Biochemist: The target is a thioesterase from Burkholderiales, possibly just one domain of it.

Target sequence: MPKIIKDCWNSVHAFDCQYGAHIYDGNIASIYVNNWLAVAEELAPLFLKHNDRGFVGHCLLVFSGVRLFELEISQYTEENNKIIWTDPIIVAHQNSAVTEGIQSFVAGGSLHGFKSSVSISVEARAFELHILAANETAAGS

Starting minibinder: MRTIEEVIELIKKIVERFEEKSEEEVSSKNKSKGRPLGVFIVPENGELILKIYDAFGKLVKEKKLKELSNWSEEEIEDFLAI

The two are predicted to dock like this:
Amino acid sequence: MPKIIKDCWNSVHAFDCQYGAHIYDGNIASIYVNNWLAVAEELAPLFLKHNDRGFVGHCLLVFSGVRLFELEISQYTEENNKIIWTDPIIVAHQNSAVTEGIQSFVAGGSLHGFKSSVSISVEARAFELHILAANETAAGS
Amino acid sequence: MRTIEEVIELIKKIVERFEEKSEEEVSSKNKSKGRPLGVFIVPENGELILKIYDAFGKLVKEKKLKELSNWSEEEIEDFLAI
């Protein structure tokens, strides 16, 4: 049972996470966070699992009223201790009909399981954090 | 037969299950049937189109969403797997 935390972007630091699949249905966009998400002290107890550095994951970044959802993805290979990057690929959706109450969200990191860099840009009305394996003892906060 | 809303909700749940499985698996086999990295349901010409992107940002599958309304969960899952 997911725990949903509304309007908490200022308590979520998604600058260097491992991401999974993203879904966009024309209004709501979500992206899976596998690991390496930093969260504020008030949110950390809500997560069942923490890695050895205190980071969290197994959650969704969920945006509603989406005007723009854009990922810029680059992959790399390692050859003789050199890193060789591909040209970036952009996956983007826009809905110009959404014009009111827009906020800007920026996140980044890599795709889980891939040698990659991903930049995420979102323009949307609202953000929610969905904790997929919540700590039930901390429920209610 | 499912409504469009039920199909969308089922797709979301299947993708979440793919992500749960990837946490447990070492990348060991059958990479062509891996998980999608992007699943988009977008309006085009008055219809909803399901679009599936791989880890390289490449569109690898697309289908009119209404065509999935009479599919079994297994058929939808097989389509979502890349």

How does the binder sit?

Structural biologist: Its first strand pairs with a target strand, with L37, V39 and I41 hydrogen-bonding to the backbone along target H22 to G26. Binder F40 rests on target H22, Y24, V91 and H93. The binder's first helix runs past target I23, Y32 and H58, its K12 forming a salt bridge with target D25, while loop residues A55 and F56 meet target Q75. These structures, and every effect on binding, are computed predictions rather than measurements.

Biochemist: The first round is K21->E, in the binder's first helix. What happens?

Structural biologist: The modelled interface improves, so this becomes the parent, the design that further replacements build on. Neither side chain keeps a stable contact with the target, so the contacts don't explain the gain.

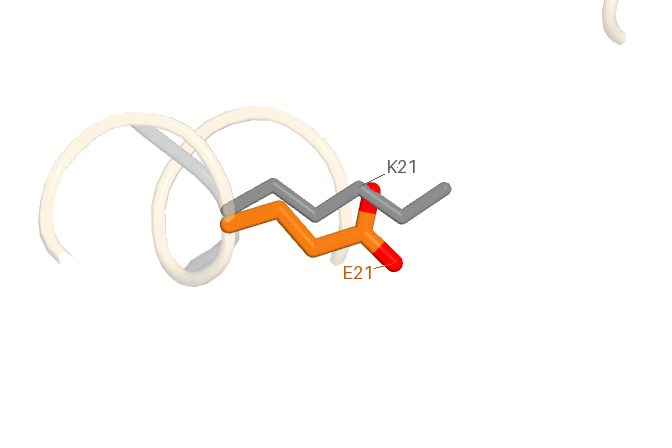
Binder K21->E, with no target residue near enough to draw; close-ups show the old side chain in gray, the new in orange and target residues in blue. The close-ups each come from a single predicted structure, whose polar contacts are dashed; the text follows the consensus of the predictions, so the two can differ.

Biochemist: What about F56->K, in the loop?

Structural biologist: It is predicted to weaken binding, and F56 stays. The ring lies against target Q75, which lysine only grazes. The binder shifts, picking up packing elsewhere but losing the salt bridge to target D25 and a hydrogen bond to target H22. The flat ring may help hold the pose.

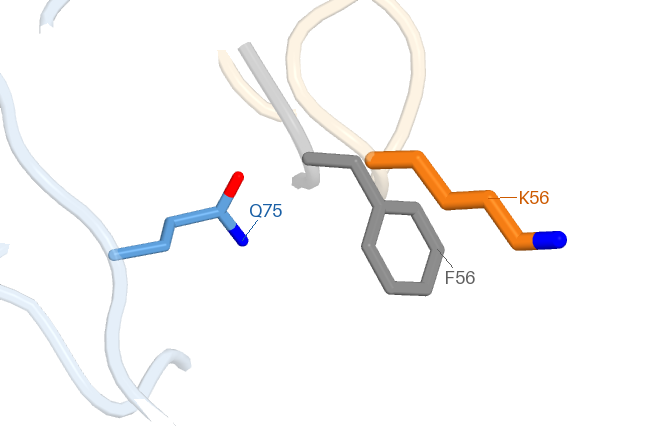
Binder F56->K near target Q75, with the old binder overlaid on the new pose.

Biochemist: And L37->Q, on the pairing strand?

Structural biologist: A large predicted gain, and we carry it forward. Leucine packs against target L111 and F114. Glutamine gives up F114, but keeps L111 and the bonds to target H22, and adds a hydrogen bond to the backbone of target G20. Its amide probably satisfies a polar group that leucine cannot, although binder R35 loses its bond to target H112 in this model.

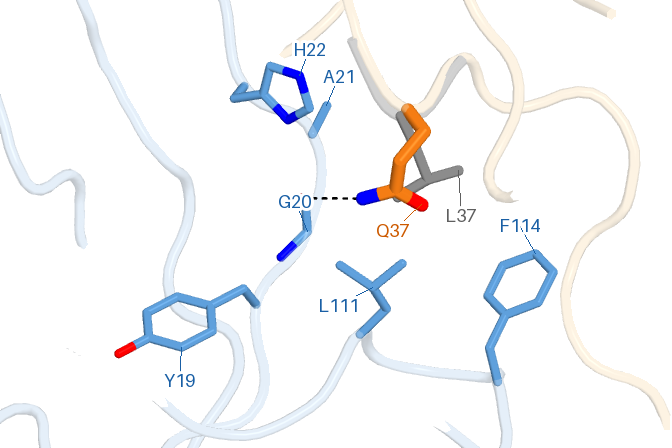
Binder L37->Q with target G20, H22, L111 and F114.

Biochemist: Further along that strand, how does F40->S fare?

Structural biologist: It outperforms the parent in silico and takes its place. Phenylalanine touches target H22, Y24, F69, V91 and H93, whereas serine keeps only Y24, and binder Y53 now packs against target H93. Perhaps the ring crowds this patch, but the shrinking contacts offer no clear explanation.

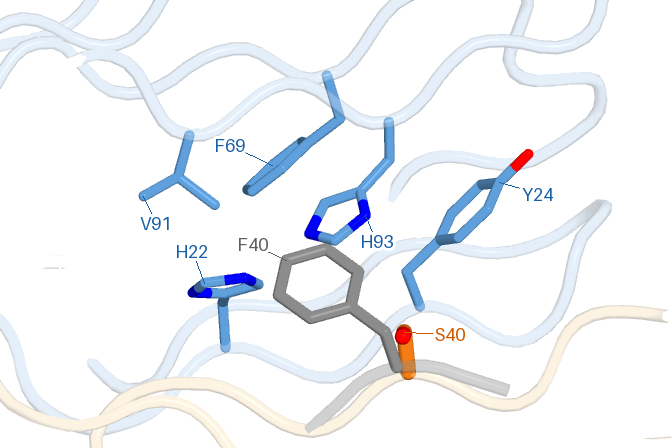
Binder F40->S with target H22, Y24, F69, V91 and H93.

Biochemist: What does G57->N do?

Structural biologist: It is strongly disfavored by the calculation, so glycine stays. This loop glycine just brushes target I89 and V91, and with asparagine the binder cannot be placed reliably. There may be no room for a side chain, or the loop may need backbone angles that come most easily to glycine.

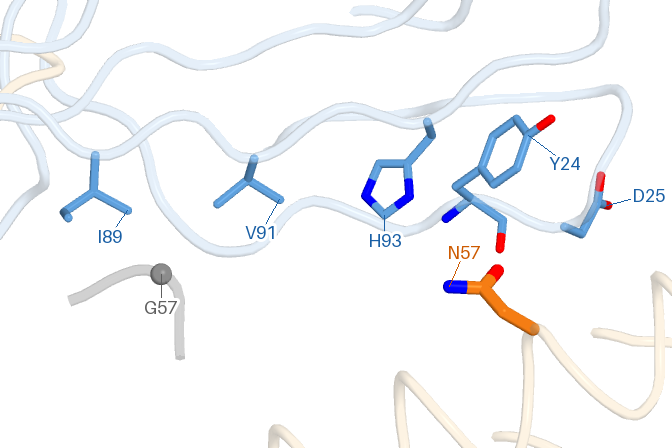
Binder G57->N overlaid on the earlier pose, with target Y24, D25, I89, V91 and H93.

Biochemist: How about S28->A, in the loop after the first helix?

Structural biologist: The prediction is essentially unchanged, and the parent stands. Neither serine nor alanine engages the target consistently, so the hydroxyl seems dispensable.

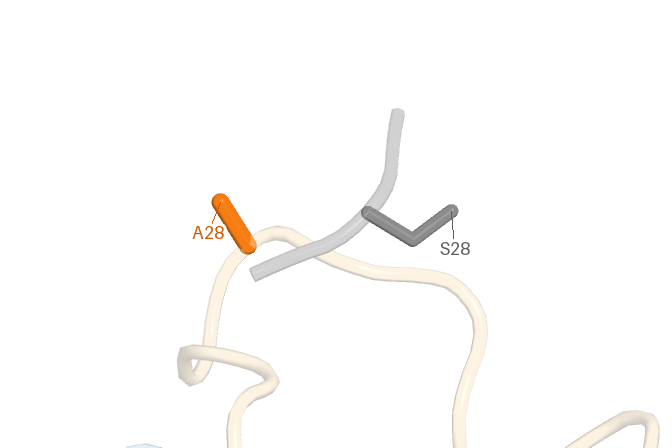
Binder S28->A, with the old binder overlaid on the new pose and no target residue in drawing range.

Biochemist: And its neighbor, S27->I?

Structural biologist: Neutral in silico, so it is not adopted. At this end of the helix, the larger hydrophobic side chain finds no lasting partner on the target, just as serine finds none.

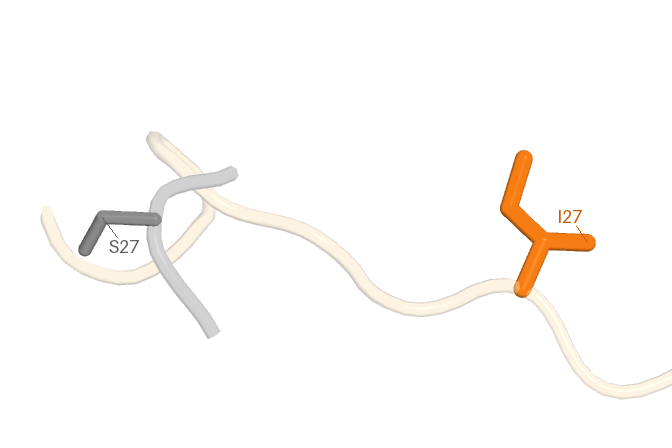
Binder S27->I, with the old binder overlaid on the new pose and no target residue nearby.

Biochemist: K13->E reverses a charge on the helix. What follows?

Structural biologist: The modelled interface holds level, and K13 remains. Neither residue makes a persistent target contact. The same reversal is favored at binder position 21, so added negative charge is no general recipe.

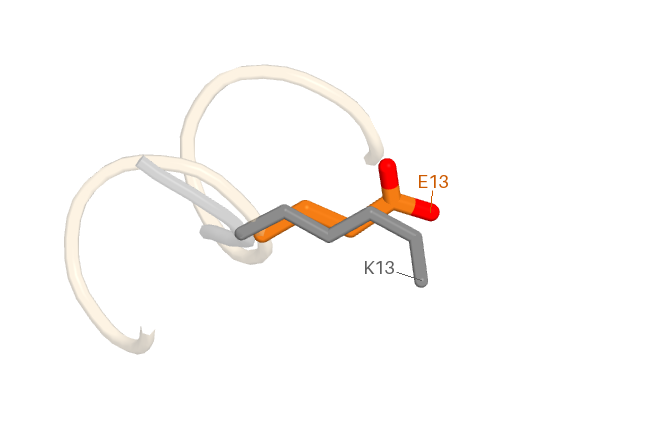
Binder K13->E, with no target residue close enough to show.

Biochemist: What comes of N30->A?

Structural biologist: There is no real predicted change, and we keep asparagine. This loop position has no steady hold on the target with or without its amide.

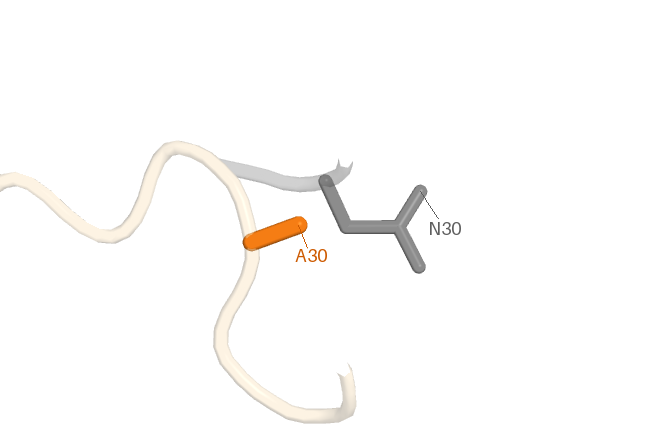
Binder N30->A, with no target residue within drawing distance.

Biochemist: And K31->R, next door?

Structural biologist: The calculation is indifferent, so lysine stays. The positive charge is preserved, and neither side chain settles onto the target.

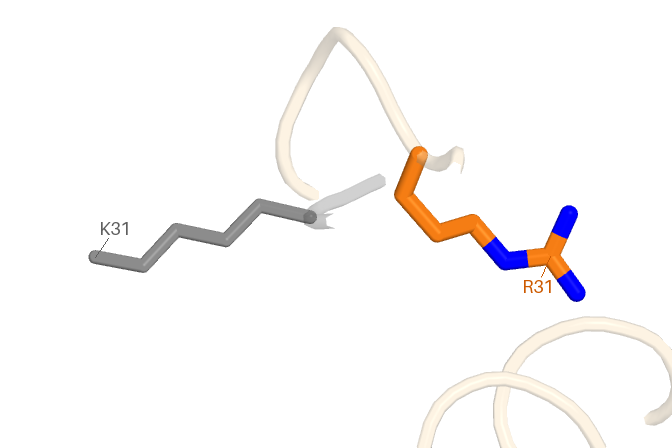
Binder K31->R, with the old binder overlaid on the new pose and no target residue near enough to appear.

Biochemist: Back on the helix, what does E16->R give?

Structural biologist: It ties with the parent in silico and is left out. Glutamate packs against target L132. Arginine instead reaches target I23 and L60, and hydrogen-bonds to target S30 and the backbone of target A21. The cost of ordering and desolvating a long, charged side chain may cancel the benefit.

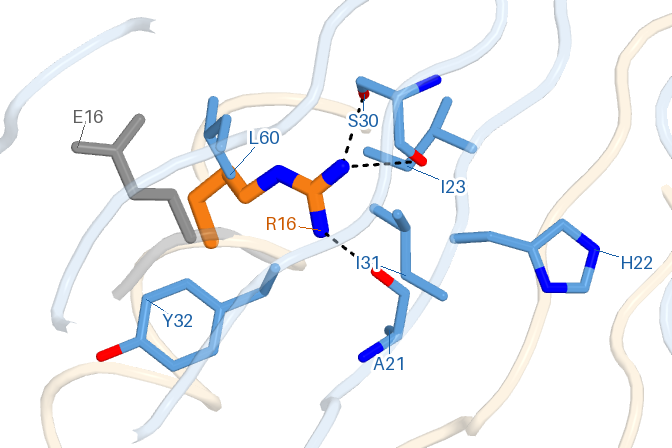
Binder E16->R with target A21, I23, S30 and L60.

Biochemist: How is E20->I received?

Structural biologist: Predicted binding stays about the same, and the parent is retained. Glutamate packs against target Y32 and hydrogen-bonds to it and to target H58, while isoleucine only skims Y32. Those bonds apparently add little net benefit, perhaps because water competes for them.

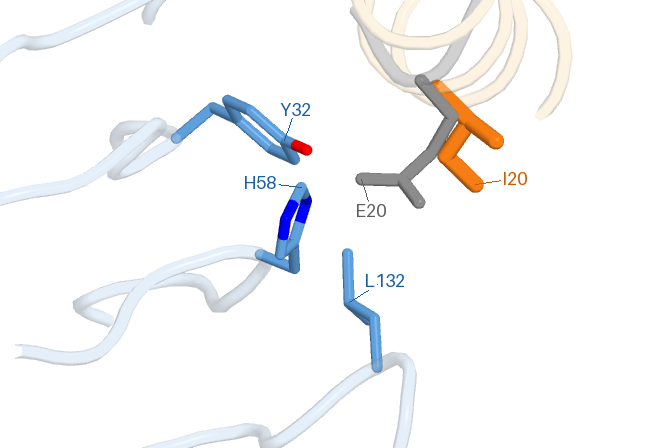
Binder E20->I with target Y32, H58 and L132.

Biochemist: And the adjacent glutamate, with E19->M?

Structural biologist: The modelled interface deteriorates sharply, so E19 stays. Glutamate packs against target G20 and Y32 and hydrogen-bonds to the backbone of target A21. Methionine lies against target A21, H22, Y32 and L60 but loses that bond, and binder A55 loses its bond to target Q75. Hydrophobic packing seems a poor substitute for a polar anchor here.

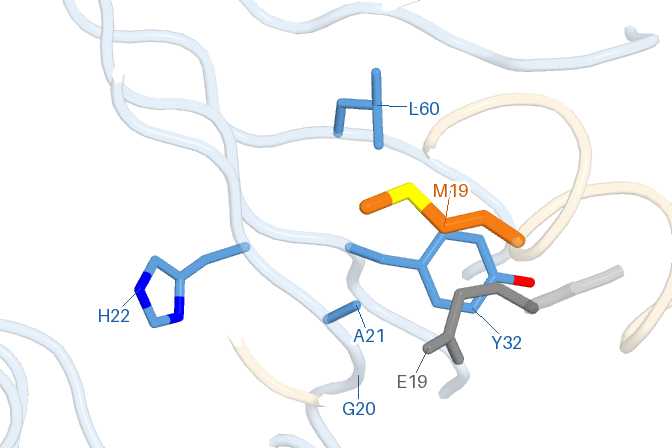
Binder E19->M with target G20, A21, H22, Y32 and L60.

Biochemist: What about V39->F, on the pairing strand?

Structural biologist: That brings a large predicted loss, and valine is kept. Both residues pair with the backbone of target H22 and Y24, and the ring adds packing against target A21 and I23. Binder E23 gains a salt bridge to target K49, but binder A55 again loses its bond to target Q75. The bulk may wedge the binder out of its preferred seating.

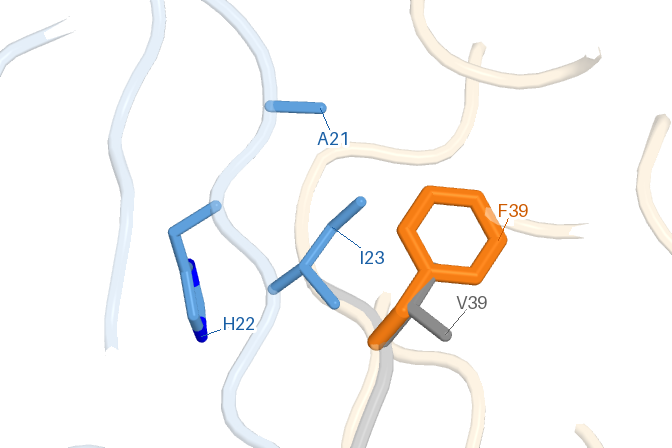
Binder V39->F with target A21, H22 and I23.

Biochemist: Does V15->I change anything?

Structural biologist: Hardly anything in the calculation, so the parent carries on. Both branched side chains pack from the helix onto target I23, and the extra carbon seems merely tolerated.

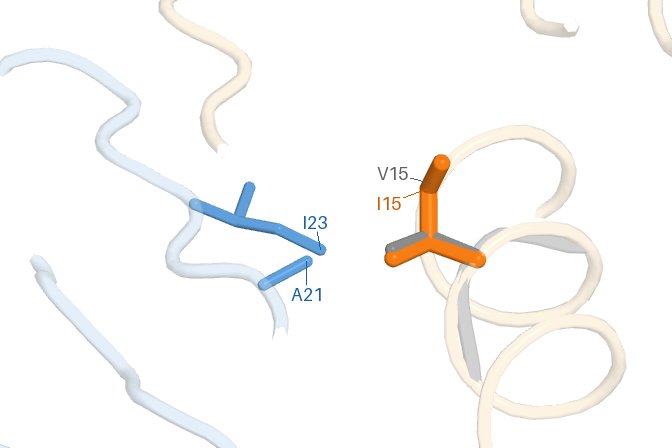
Binder V15->I with target A21 and I23.

Biochemist: And A55->I, in the loop?

Structural biologist: It underperforms in silico and is dropped. Both residues touch target F114, but only alanine's backbone hydrogen-bonds to target Q75. The branched side chain probably nudges the loop out of bonding position.

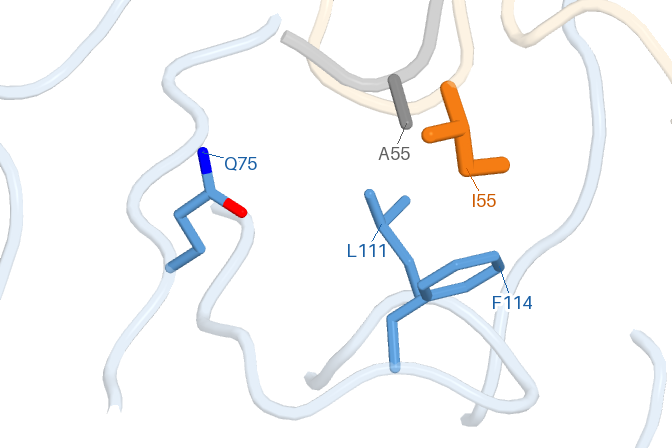
Binder A55->I with target Q75, L111 and F114.

Biochemist: Which design comes out best overall?

Structural biologist: The one combining K21->E, L37->Q and F40->S. It is strongly favored over the start by the calculation, and its interface is predicted with confidence, including the bond from binder R35 to target H112.

Final sequence: MRTIEEVIELIKKIVERFEEESEEEVSSKNKSKGRPQGVSIVPENGELILKIYDAFGKLVKEKKLKELSNWSEEEIEDFLAI

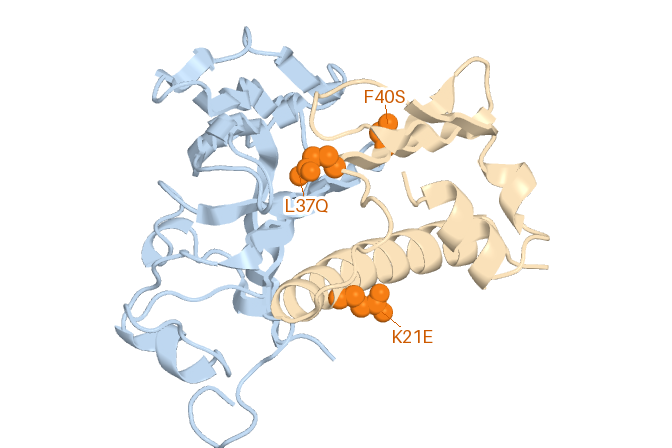
The whole final complex, with the target in pale blue, the binder in pale orange and side chains that differ from the start as orange spheres.

Biochemist: So what does this target want from a binder?

Structural biologist: The predictions favor a strand paired with the backbone of target H22 and Y24, flanked by polar side chains that bond to the target's main chain: binder Q37 to target G20, and binder E19 to target A21. Along that strand they prefer compact valine at 39 and serine at 40 over phenylalanine. On the helix, valine or isoleucine at 15 suits target I23, and K12 keeps its salt bridge to target D25, though no replacement tests it. Glutamate is preferred at 21 for unclear reasons, while 16 and 20 tolerate the alternatives tried.

In the binder loop facing target Q75 and F114, the calculations favor small A55, aromatic F56 and glycine at 57. They argue against adding bulk at 39, 55 or 57, putting lysine at 56, or trading the hydrogen bond at 19 for hydrophobic packing.